Engineer: Which surface of the target, a bacterial HIT-like protein, does this nanobody cover?

The target sequence is: MSSIFTKIINGEIPSYKIYENEKVYAFLDIHPATRGHTLVVPKIEVDYFADVPADYATALMTAAQTISKALDQATGCKRTQLIIAGRDVPHTHIHLIPSENIGDIRTSDTLTFSDEEMEDIQEKIIAFL

The starting binder is: EVQLVESGGGLVQPGRSLTLSCAASGFTISTKRMGWYRQAPGKQRELVAAIRRRNINYIDSVRGRFTISRDNAKNSIYLQMNSLRPEDTALYYCARVKISYYSWDDGDYWGQGTQVTVSS

Computed backbone of the complex, before any changes:
Amino acid sequence: MSSIFTKIINGEIPSYKIYENEKVYAFLDIHPATRGHTLVVPKIEVDYFADVPADYATALMTAAQTISKALDQATGCKRTQLIIAGRDVPHTHIHLIPSENIGDIRTSDTLTFSDEEMEDIQEKIIAFL
Amino acid sequence: EVQLVESGGGLVQPGRSLTLSCAASGFTISTKRMGWYRQAPGKQRELVAAIRRRNINYIDSVRGRFTISRDNAKNSIYLQMNSLRPEDTALYYCARVKISYYSWDDGDYWGQGTQVTVSS
């Protein structure tokens, strides 16, 4: 049974796509902690980050660096924070959270945006990639 | 009253093409995410393709073979299906698509669907 992130990767579930290469897929979280909150996932289904093959782990971090720079510019935040928690979905995912304060990484305190607002930030992020 | 009406299905041989149409009434599609879903017998309904403005999504199995498009003047979307395969056999539905990472069947305004059967 494939994870919801595998279904997003293969297009079964639509997403606000930010970035994709042969190993990595990135898209906006629809329950964001802050505007622009992005998830970066490997194209293989591995639950625990420690079990991710080295080439995928490298690809993830490289993509996370590239996307974080785009997020900083698109949102104007002080800096994008990175967290790997592995709570809800058994598929490794990096949270990239545009932040003003350290506490902004609290993924349990979420915001709601319209389709229009989500597409606006999606387009702005993509413009800086 | 919101209504989506699908048409264009039929029986075709493998490798052939079909164009599906979906006419919307009761709302304007131009700013909405619209999409095509399909359901084969005994299977869950799955998204096939979706479109909103410049954002286009396809499932992997149809990428490169199917093309979704919209005509805002006719308040309609289309699905051009090329290189059809027996596994594309399904009842095809048009719907307004919601992005909800937790539901494979998260569309609304479902119509009756149009049957596509790919068989030799």

Analyst: It covers the target's hydrophobic patch around Ile4, Ile8, Phe27 and Ile30, a loop from Gly11 to Tyr16, and an acidic helix bearing Asp115, Glu119 and Glu123. The binder's CDR3 reaches the patch, while arginines from CDR1 and CDR2 face the helix. Numbering is sequential along each chain, with no antibody scheme. All structures and outcomes here are computed, not measured.

Engineer: How's binding affected by Asn57Ser in the binder?

Analyst: Negatively, the predictions say. Asn57, in CDR2, hydrogen-bonds to the backbone of target Gly11 and rests against Pro14. Serine may be too short to do the same, though the mutant has no reliable pose to show it. The starting design remains the current lead.

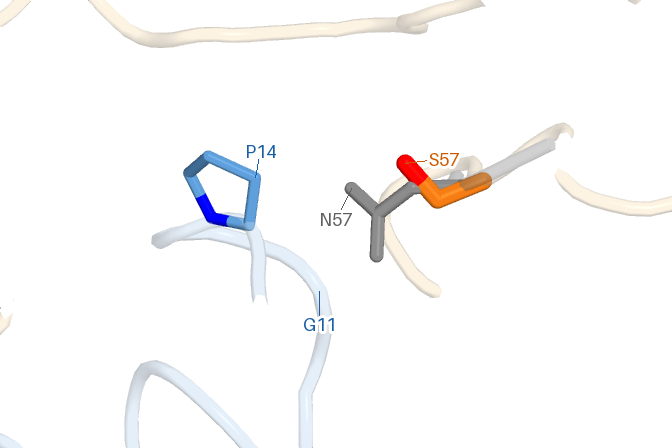
Asn57Ser, with the old side chain in gray, the new one in orange, and target Gly11 and Pro14 in blue. The close-ups each come from a single predicted structure, whose polar contacts are dashed; a bond that most other predictions lack is treated as absent in the text.

Engineer: Is the mutant with Asn55Gln, Val97Pro and Ser100Gly worth synthesizing for tighter binding?

Analyst: No, it is predicted to bind far worse. The original residues only graze the target: Asn55 at Ser15 and Gln122, Val97 at Pro14, and Ser100 at Ile30. No dependable pose emerges. Proline restricts a backbone and glycine loosens it, so CDR3 may change shape, but no mutation can be singled out.

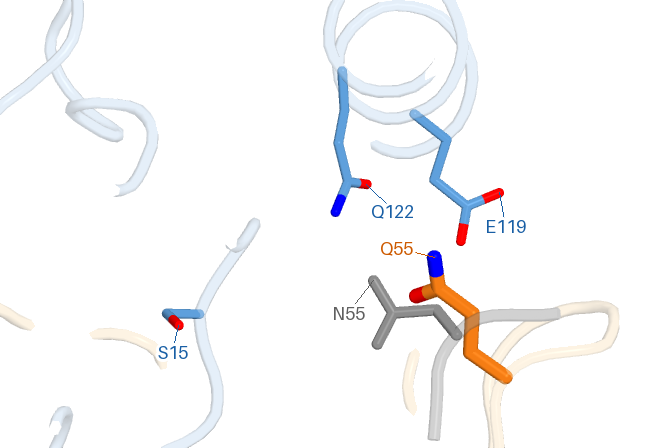
Asn55Gln beside target Ser15, Glu119 and Gln122.

Engineer: What happens to affinity with Arg33Lys, Arg52Lys, Arg54Lys and Tyr101Ile?

Analyst: Predicted affinity falls sharply, and the binder's placement becomes uncertain. The arginines form salt bridges with the target's acidic helix, while Tyr101 lies on the hydrophobic patch and hydrogen-bonds to the backbone of target Leu28. Lysine lacks arginine's broad hydrogen-bonding group, and isoleucine has neither ring nor hydroxyl, so both regions may suffer.

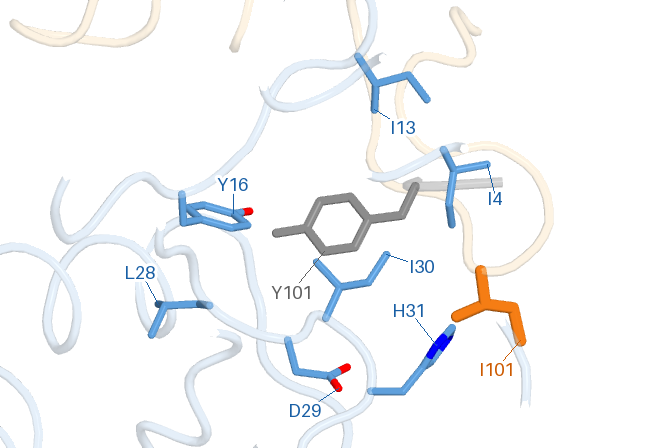
Tyr101Ile laid onto the earlier pose, near target Ile4, Leu28 and Ile30.

Engineer: If we introduce Arg33Ser, Tyr58Asp, Ile59Phe and Lys98Gln, should we expect improvement?

Analyst: No, expect a large decline, with no trustworthy pose. Serine cannot replace Arg33's salt bridges to target Asp115 and Glu119, and phenylalanine adds bulk where Ile59 meets target Gly11 and Glu12. Binder Tyr58 and Lys98 make only glancing contact. Together the mutations make the binder more negative, which plausibly suits this acidic surface poorly.

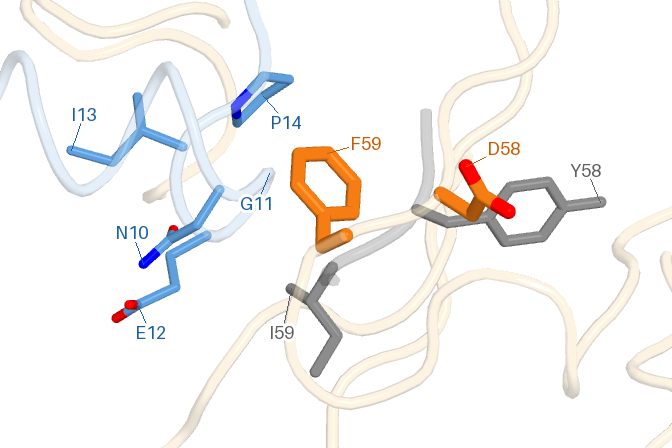
Ile59Phe and Tyr58Asp laid onto the earlier pose, along target Asn10 to Pro14.

Engineer: How's binding affected by Tyr101Trp?

Analyst: Positively, as modelled. This CDR3 residue gives up its hydrogen bond to target Leu28 and its contact with Ser15, but keeps Ile8, Phe27, Asp29 and Ile30 and now reaches Ile4, Phe5 and Leu39. The larger ring probably fills the hydrophobic patch better. Elsewhere, binder Arg33 gains a hydrogen bond to target Tyr16, and binder Ile99 leaves target Ser15. This becomes the current lead.

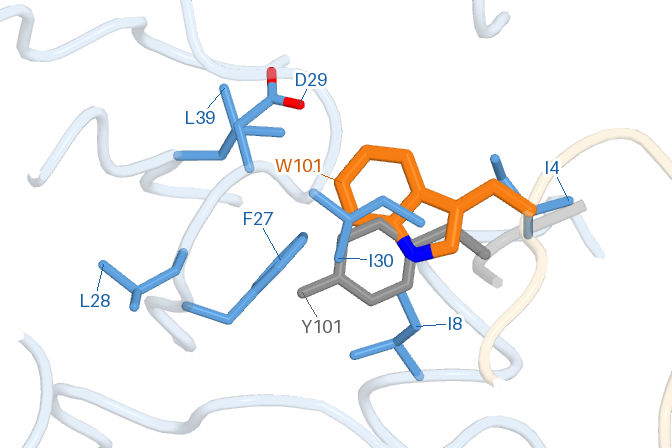
Tyr101Trp among target Ile4, Ile8, Phe27, Ile30 and Leu39.

Engineer: Is the Arg33Trp mutant worth synthesizing?

Analyst: No, its predicted binding is worse. In CDR1, tryptophan keeps a hydrogen bond to target Tyr16 and lies against Pro14, Ser15 and Tyr16, but the salt bridge to Asp115 goes. In this design, the added packing apparently does not repay that loss.

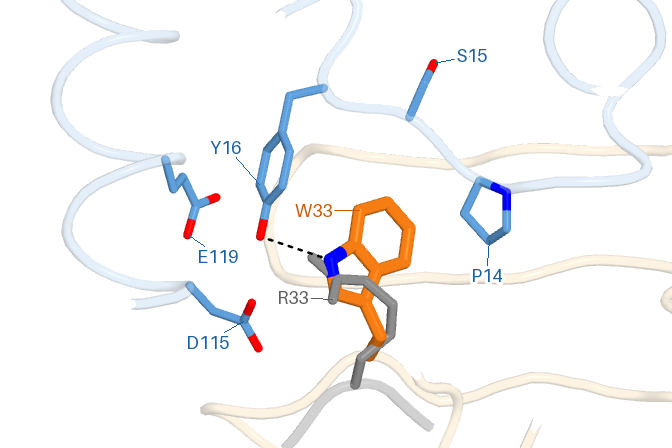
Arg33Trp with target Pro14, Tyr16, Asp115 and Glu119.

Engineer: What happens to affinity with Arg33Lys, Arg53Trp, Asn57Leu and Trp101Tyr?

Analyst: Computed affinity drops steeply. In the current lead, Arg33 and Arg53 pair with target Asp115 and Glu119 respectively, Asn57 touches target Pro14, and Trp101 fills the patch. The mutant disturbs all these regions and has no convincing pose, so the blame cannot be divided.

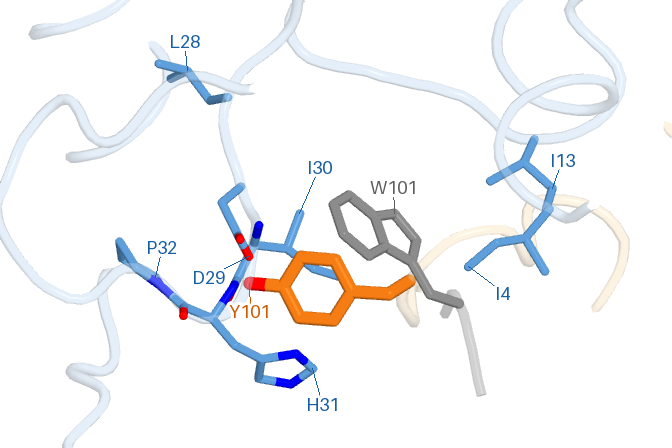
Trp101Tyr laid onto the earlier pose, near target Ile4, Leu28 and Ile30.

Engineer: Should we expect improvement from Trp104Ile, Asp105Ser, Asp106Ser and Gly107Ala?

Analyst: Yes, improvement is expected, and this becomes the current lead. None of these CDR3 positions touches the target steadily, before or after, although binder Arg53 gains a salt bridge to target Asp120. Removing the aspartates might ease repulsion from the acidic surface, or the loop might sit better, but direct contacts do not explain it.

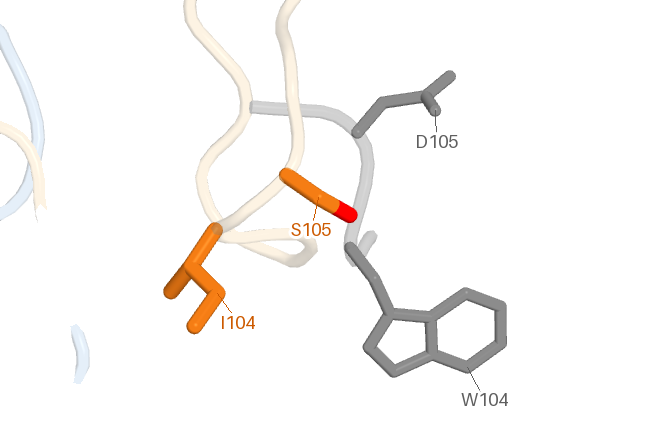
Trp104Ile and Asp105Ser, with the old binder laid onto the new pose.

Engineer: How's binding affected by Asn57Val, Ile59Tyr, Ile99Lys and Trp101Glu?

Analyst: Very negatively in the prediction, which yields no settled pose. Binder Asn57 and Ile59 hold the target's loop, Ile99 lies against target Pro14, Tyr16 and Ile30, and Trp101 occupies the patch. Burying charges in place of those last two is probably costly, though the other mutations may contribute.

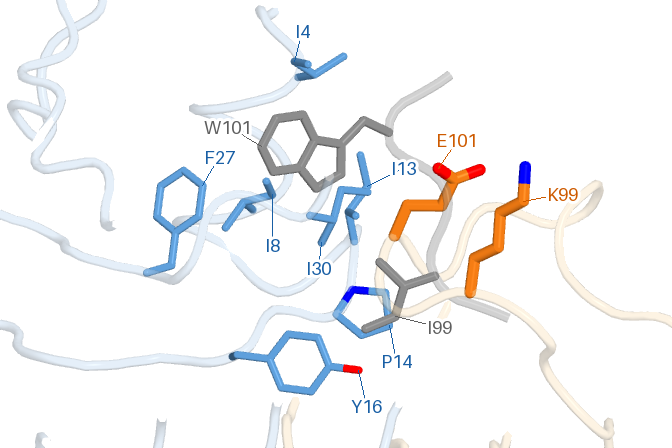
Trp101Glu and Ile99Lys laid onto the earlier pose, near target Ile8, Pro14, Tyr16 and Phe27.

Engineer: Is Arg33Lys alone worth synthesizing?

Analyst: No, expect far weaker binding. Arg33 bridges target Asp115 and Glu119, and with lysine the binder cannot be placed reliably. Positive charge alone seems insufficient here, so arginine's reach or its flat, hydrogen-bonding end may be what matters.

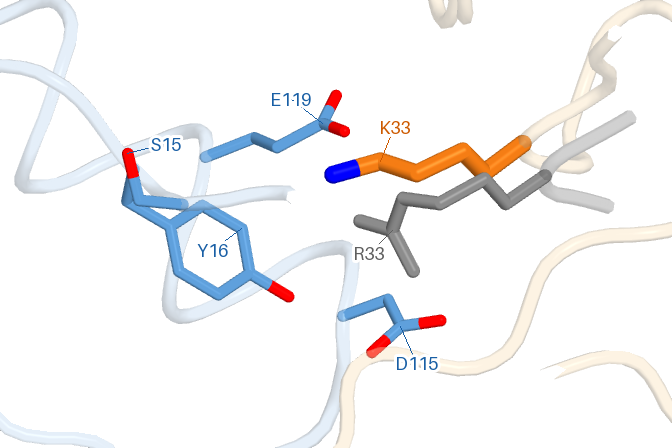
Arg33Lys with target Tyr16, Asp115 and Glu119.

Engineer: What happens to affinity when Arg52Asn is introduced?

Analyst: Modelled affinity falls. Arg52, in CDR2, lies along target Asp115 and Glu119 and forms a salt bridge with the latter. Asparagine still touches Glu119 but offers only a neutral hydrogen bond, and binder Arg33 loses its own bridge to that residue. Weaker charge pairing probably outweighs a new contact between framework Leu47 and target Glu12.

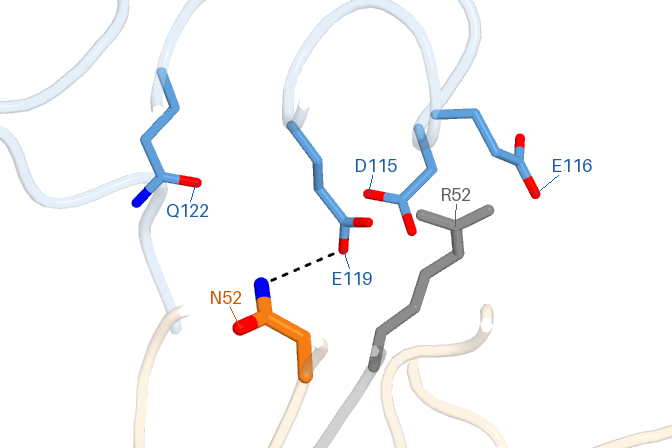
Arg52Asn facing target Asp115, Glu116, Glu119 and Gln122.

Engineer: With Trp101Tyr, Ser103Tyr, Ile104Trp and Ala107Gly, should we expect the binder to improve?

Analyst: No, expect a steep decline. Tyr101 regains the hydrogen bond to target Leu28 but loses Ile4, Phe5, Asp29 and Leu39, while binder Ile99 shifts from target Ile30 to Ser15. Poorer coverage of the patch may be part of the cause. The other mutated positions make no lasting contact either way.

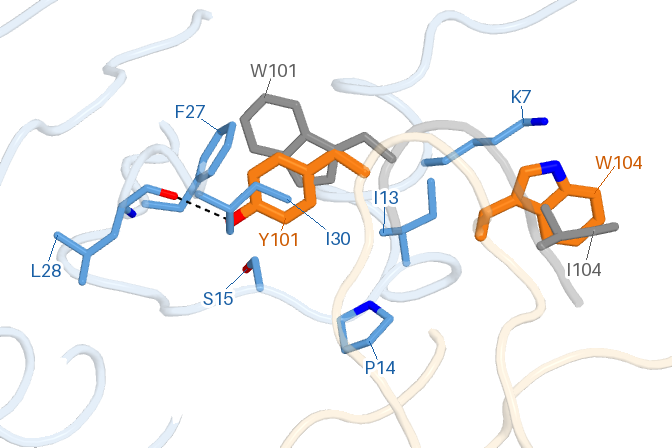
Trp101Tyr and Ile104Trp with target Ile13, Phe27, Leu28 and Ile30.

Engineer: How's binding affected by Asn55Gly?

Analyst: Negatively, by a large predicted margin. Asn55 only brushes target Glu119 and Gln122, so its contacts do not explain why the mutant lacks a credible pose. Asparagine may help shape CDR2 in a way the more flexible glycine does not.

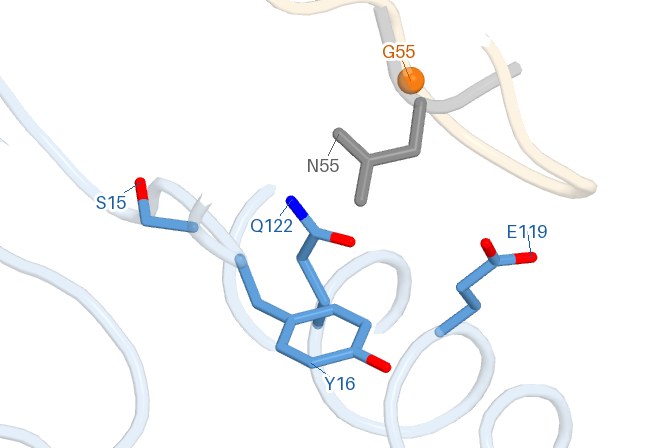
Asn55Gly laid onto the earlier pose, near target Glu119 and Gln122.

Engineer: Is Trp101Tyr by itself worth synthesizing?

Analyst: No, it is expected to bind worse. Tyrosine again bonds to target Leu28 while missing Ile4, Phe5 and Leu39. Binder Tyr102 picks up target His31, and binder Arg53 loses target Asp120. The decline is smaller than when positions 103, 104 and 107 also change, suggesting that stretch matters even without steady contacts.

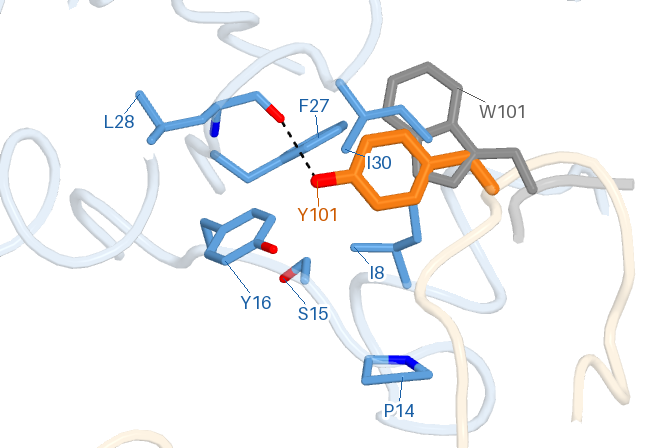
Trp101Tyr among target Ile8, Ser15, Phe27, Leu28 and Ile30.

Engineer: What happens to affinity when Arg33Trp goes into the current lead?

Analyst: Predicted affinity rises, and the mutation is carried forward. Trp33 trades salt bridges with target Asp115 and Glu119 for packing against Pro14 and Tyr16, both good partners for an aromatic ring, and a hydrogen bond to Tyr16. Binder Asn57 gains contact with target Gly11, while Arg53 loses target Asp120 and Ile99 loses target Tyr16. The same mutation is unfavorable without the changes at binder positions 104 to 107, so context seems to decide, though the contacts do not show how.

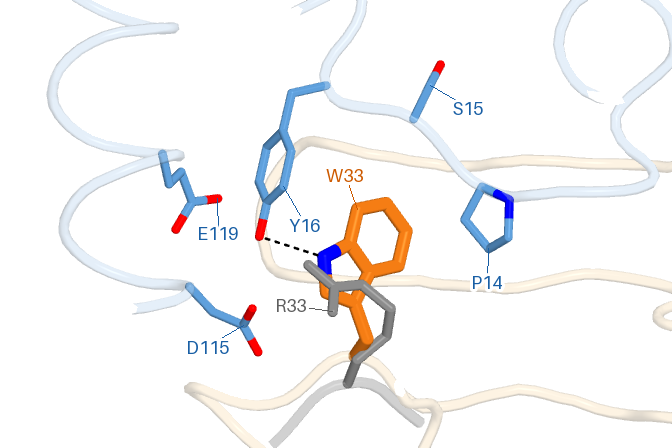
Arg33Trp beside target Pro14, Ser15, Tyr16, Asp115 and Glu119.

Engineer: If we introduce Trp101Met, should we expect improvement?

Analyst: No, expect a large decline. Methionine keeps only target Asp29 and Ile30, letting go of Ile4, Phe5, Ile8, Phe27 and Leu39. It is hydrophobic but apparently too slender to fill the patch. A new salt bridge from binder Arg52 to target Glu116 does not compensate.

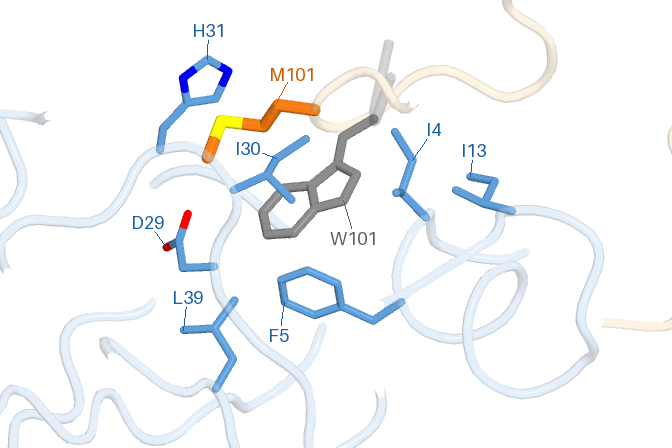
Trp101Met with target Ile4, Phe5, Asp29, Ile30 and Leu39.

Engineer: How's binding affected by Lys32Tyr, Lys98Val and Ser105Leu?

Analyst: Positively, by prediction, making this the current lead. Position 32 in CDR1 and positions 98 and 105 in CDR3 have no persistent target contact in either form, so contacts leave the gain unexplained. The more hydrophobic side chains might brace the binder's own loops.

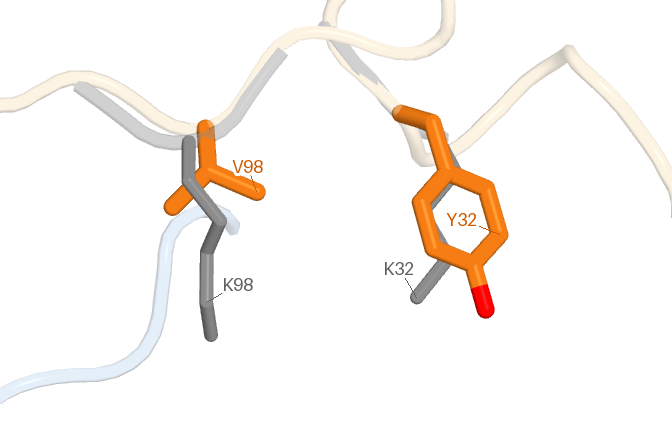
Lys32Tyr and Lys98Val, with no target residue close enough to draw.

Engineer: Is Arg53Lys worth synthesizing for tighter binding?

Analyst: Probably not, as predicted binding looks about the same. Lysine rests against target Glu119 and forms a salt bridge with it, just as arginine does, so either positive side chain seems to serve here. Binder Leu47 adds a contact with target Glu12, without evident benefit. The current lead keeps Arg53.

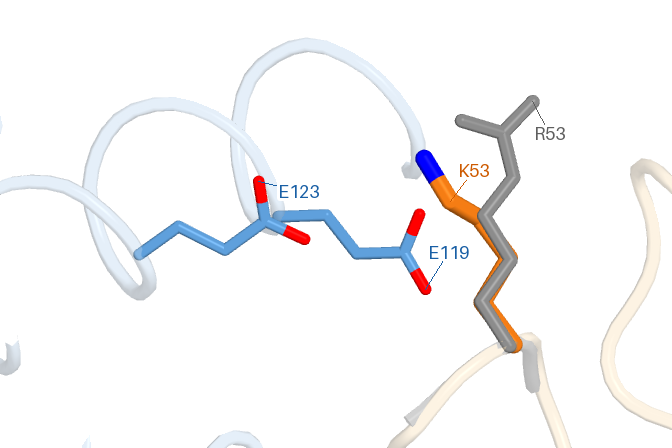
Arg53Lys facing target Glu119 and Glu123.

Engineer: Which design comes out best overall?

Analyst: The one carrying Lys32Tyr, Arg33Trp, Lys98Val, Tyr101Trp, Trp104Ile, Asp105Leu, Asp106Ser and Gly107Ala. It is predicted to bind far better than the starting design, with a confidently modelled interface.

Its sequence is: EVQLVESGGGLVQPGRSLTLSCAASGFTISTYWMGWYRQAPGKQRELVAAIRRRNINYIDSVRGRFTISRDNAKNSIYLQMNSLRPEDTALYYCARVVISWYSILSADYWGQGTQVTVSS

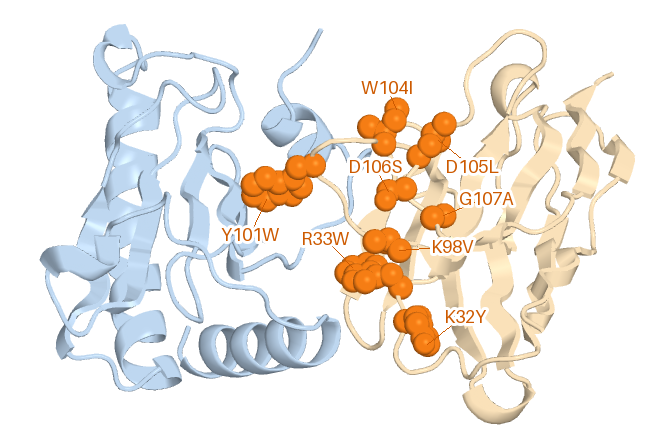
The final complex, with the target in pale blue, the binder in pale orange, and side chains that differ from the start as orange spheres.

Engineer: So what does this target want from a binder?

Analyst: The predictions favor a large aromatic at binder position 101 for the hydrophobic patch, where tryptophan beats tyrosine and far outdoes methionine. Against target Pro14 and Tyr16 they favor hydrophobic Ile99 and Trp33, the latter only alongside the remodelled CDR3. That loop does best with uncharged residues at 104 to 107, and in the final design Ile104 touches target Ile13. Binder Asn57 and Asp60 supply hydrogen bonds to the target's backbone at Gly11 and Asn10.

At the acidic helix, they favor positive charge facing target Glu119, with arginine at binder position 52 and arginine or lysine at 53. They also favor keeping Asn55, which ends up hydrogen-bonded to target Gln122. They argue against lysine at binder position 33, asparagine at 52, glycine at 55, serine at 57 and, less certainly, charges at 99 and 101.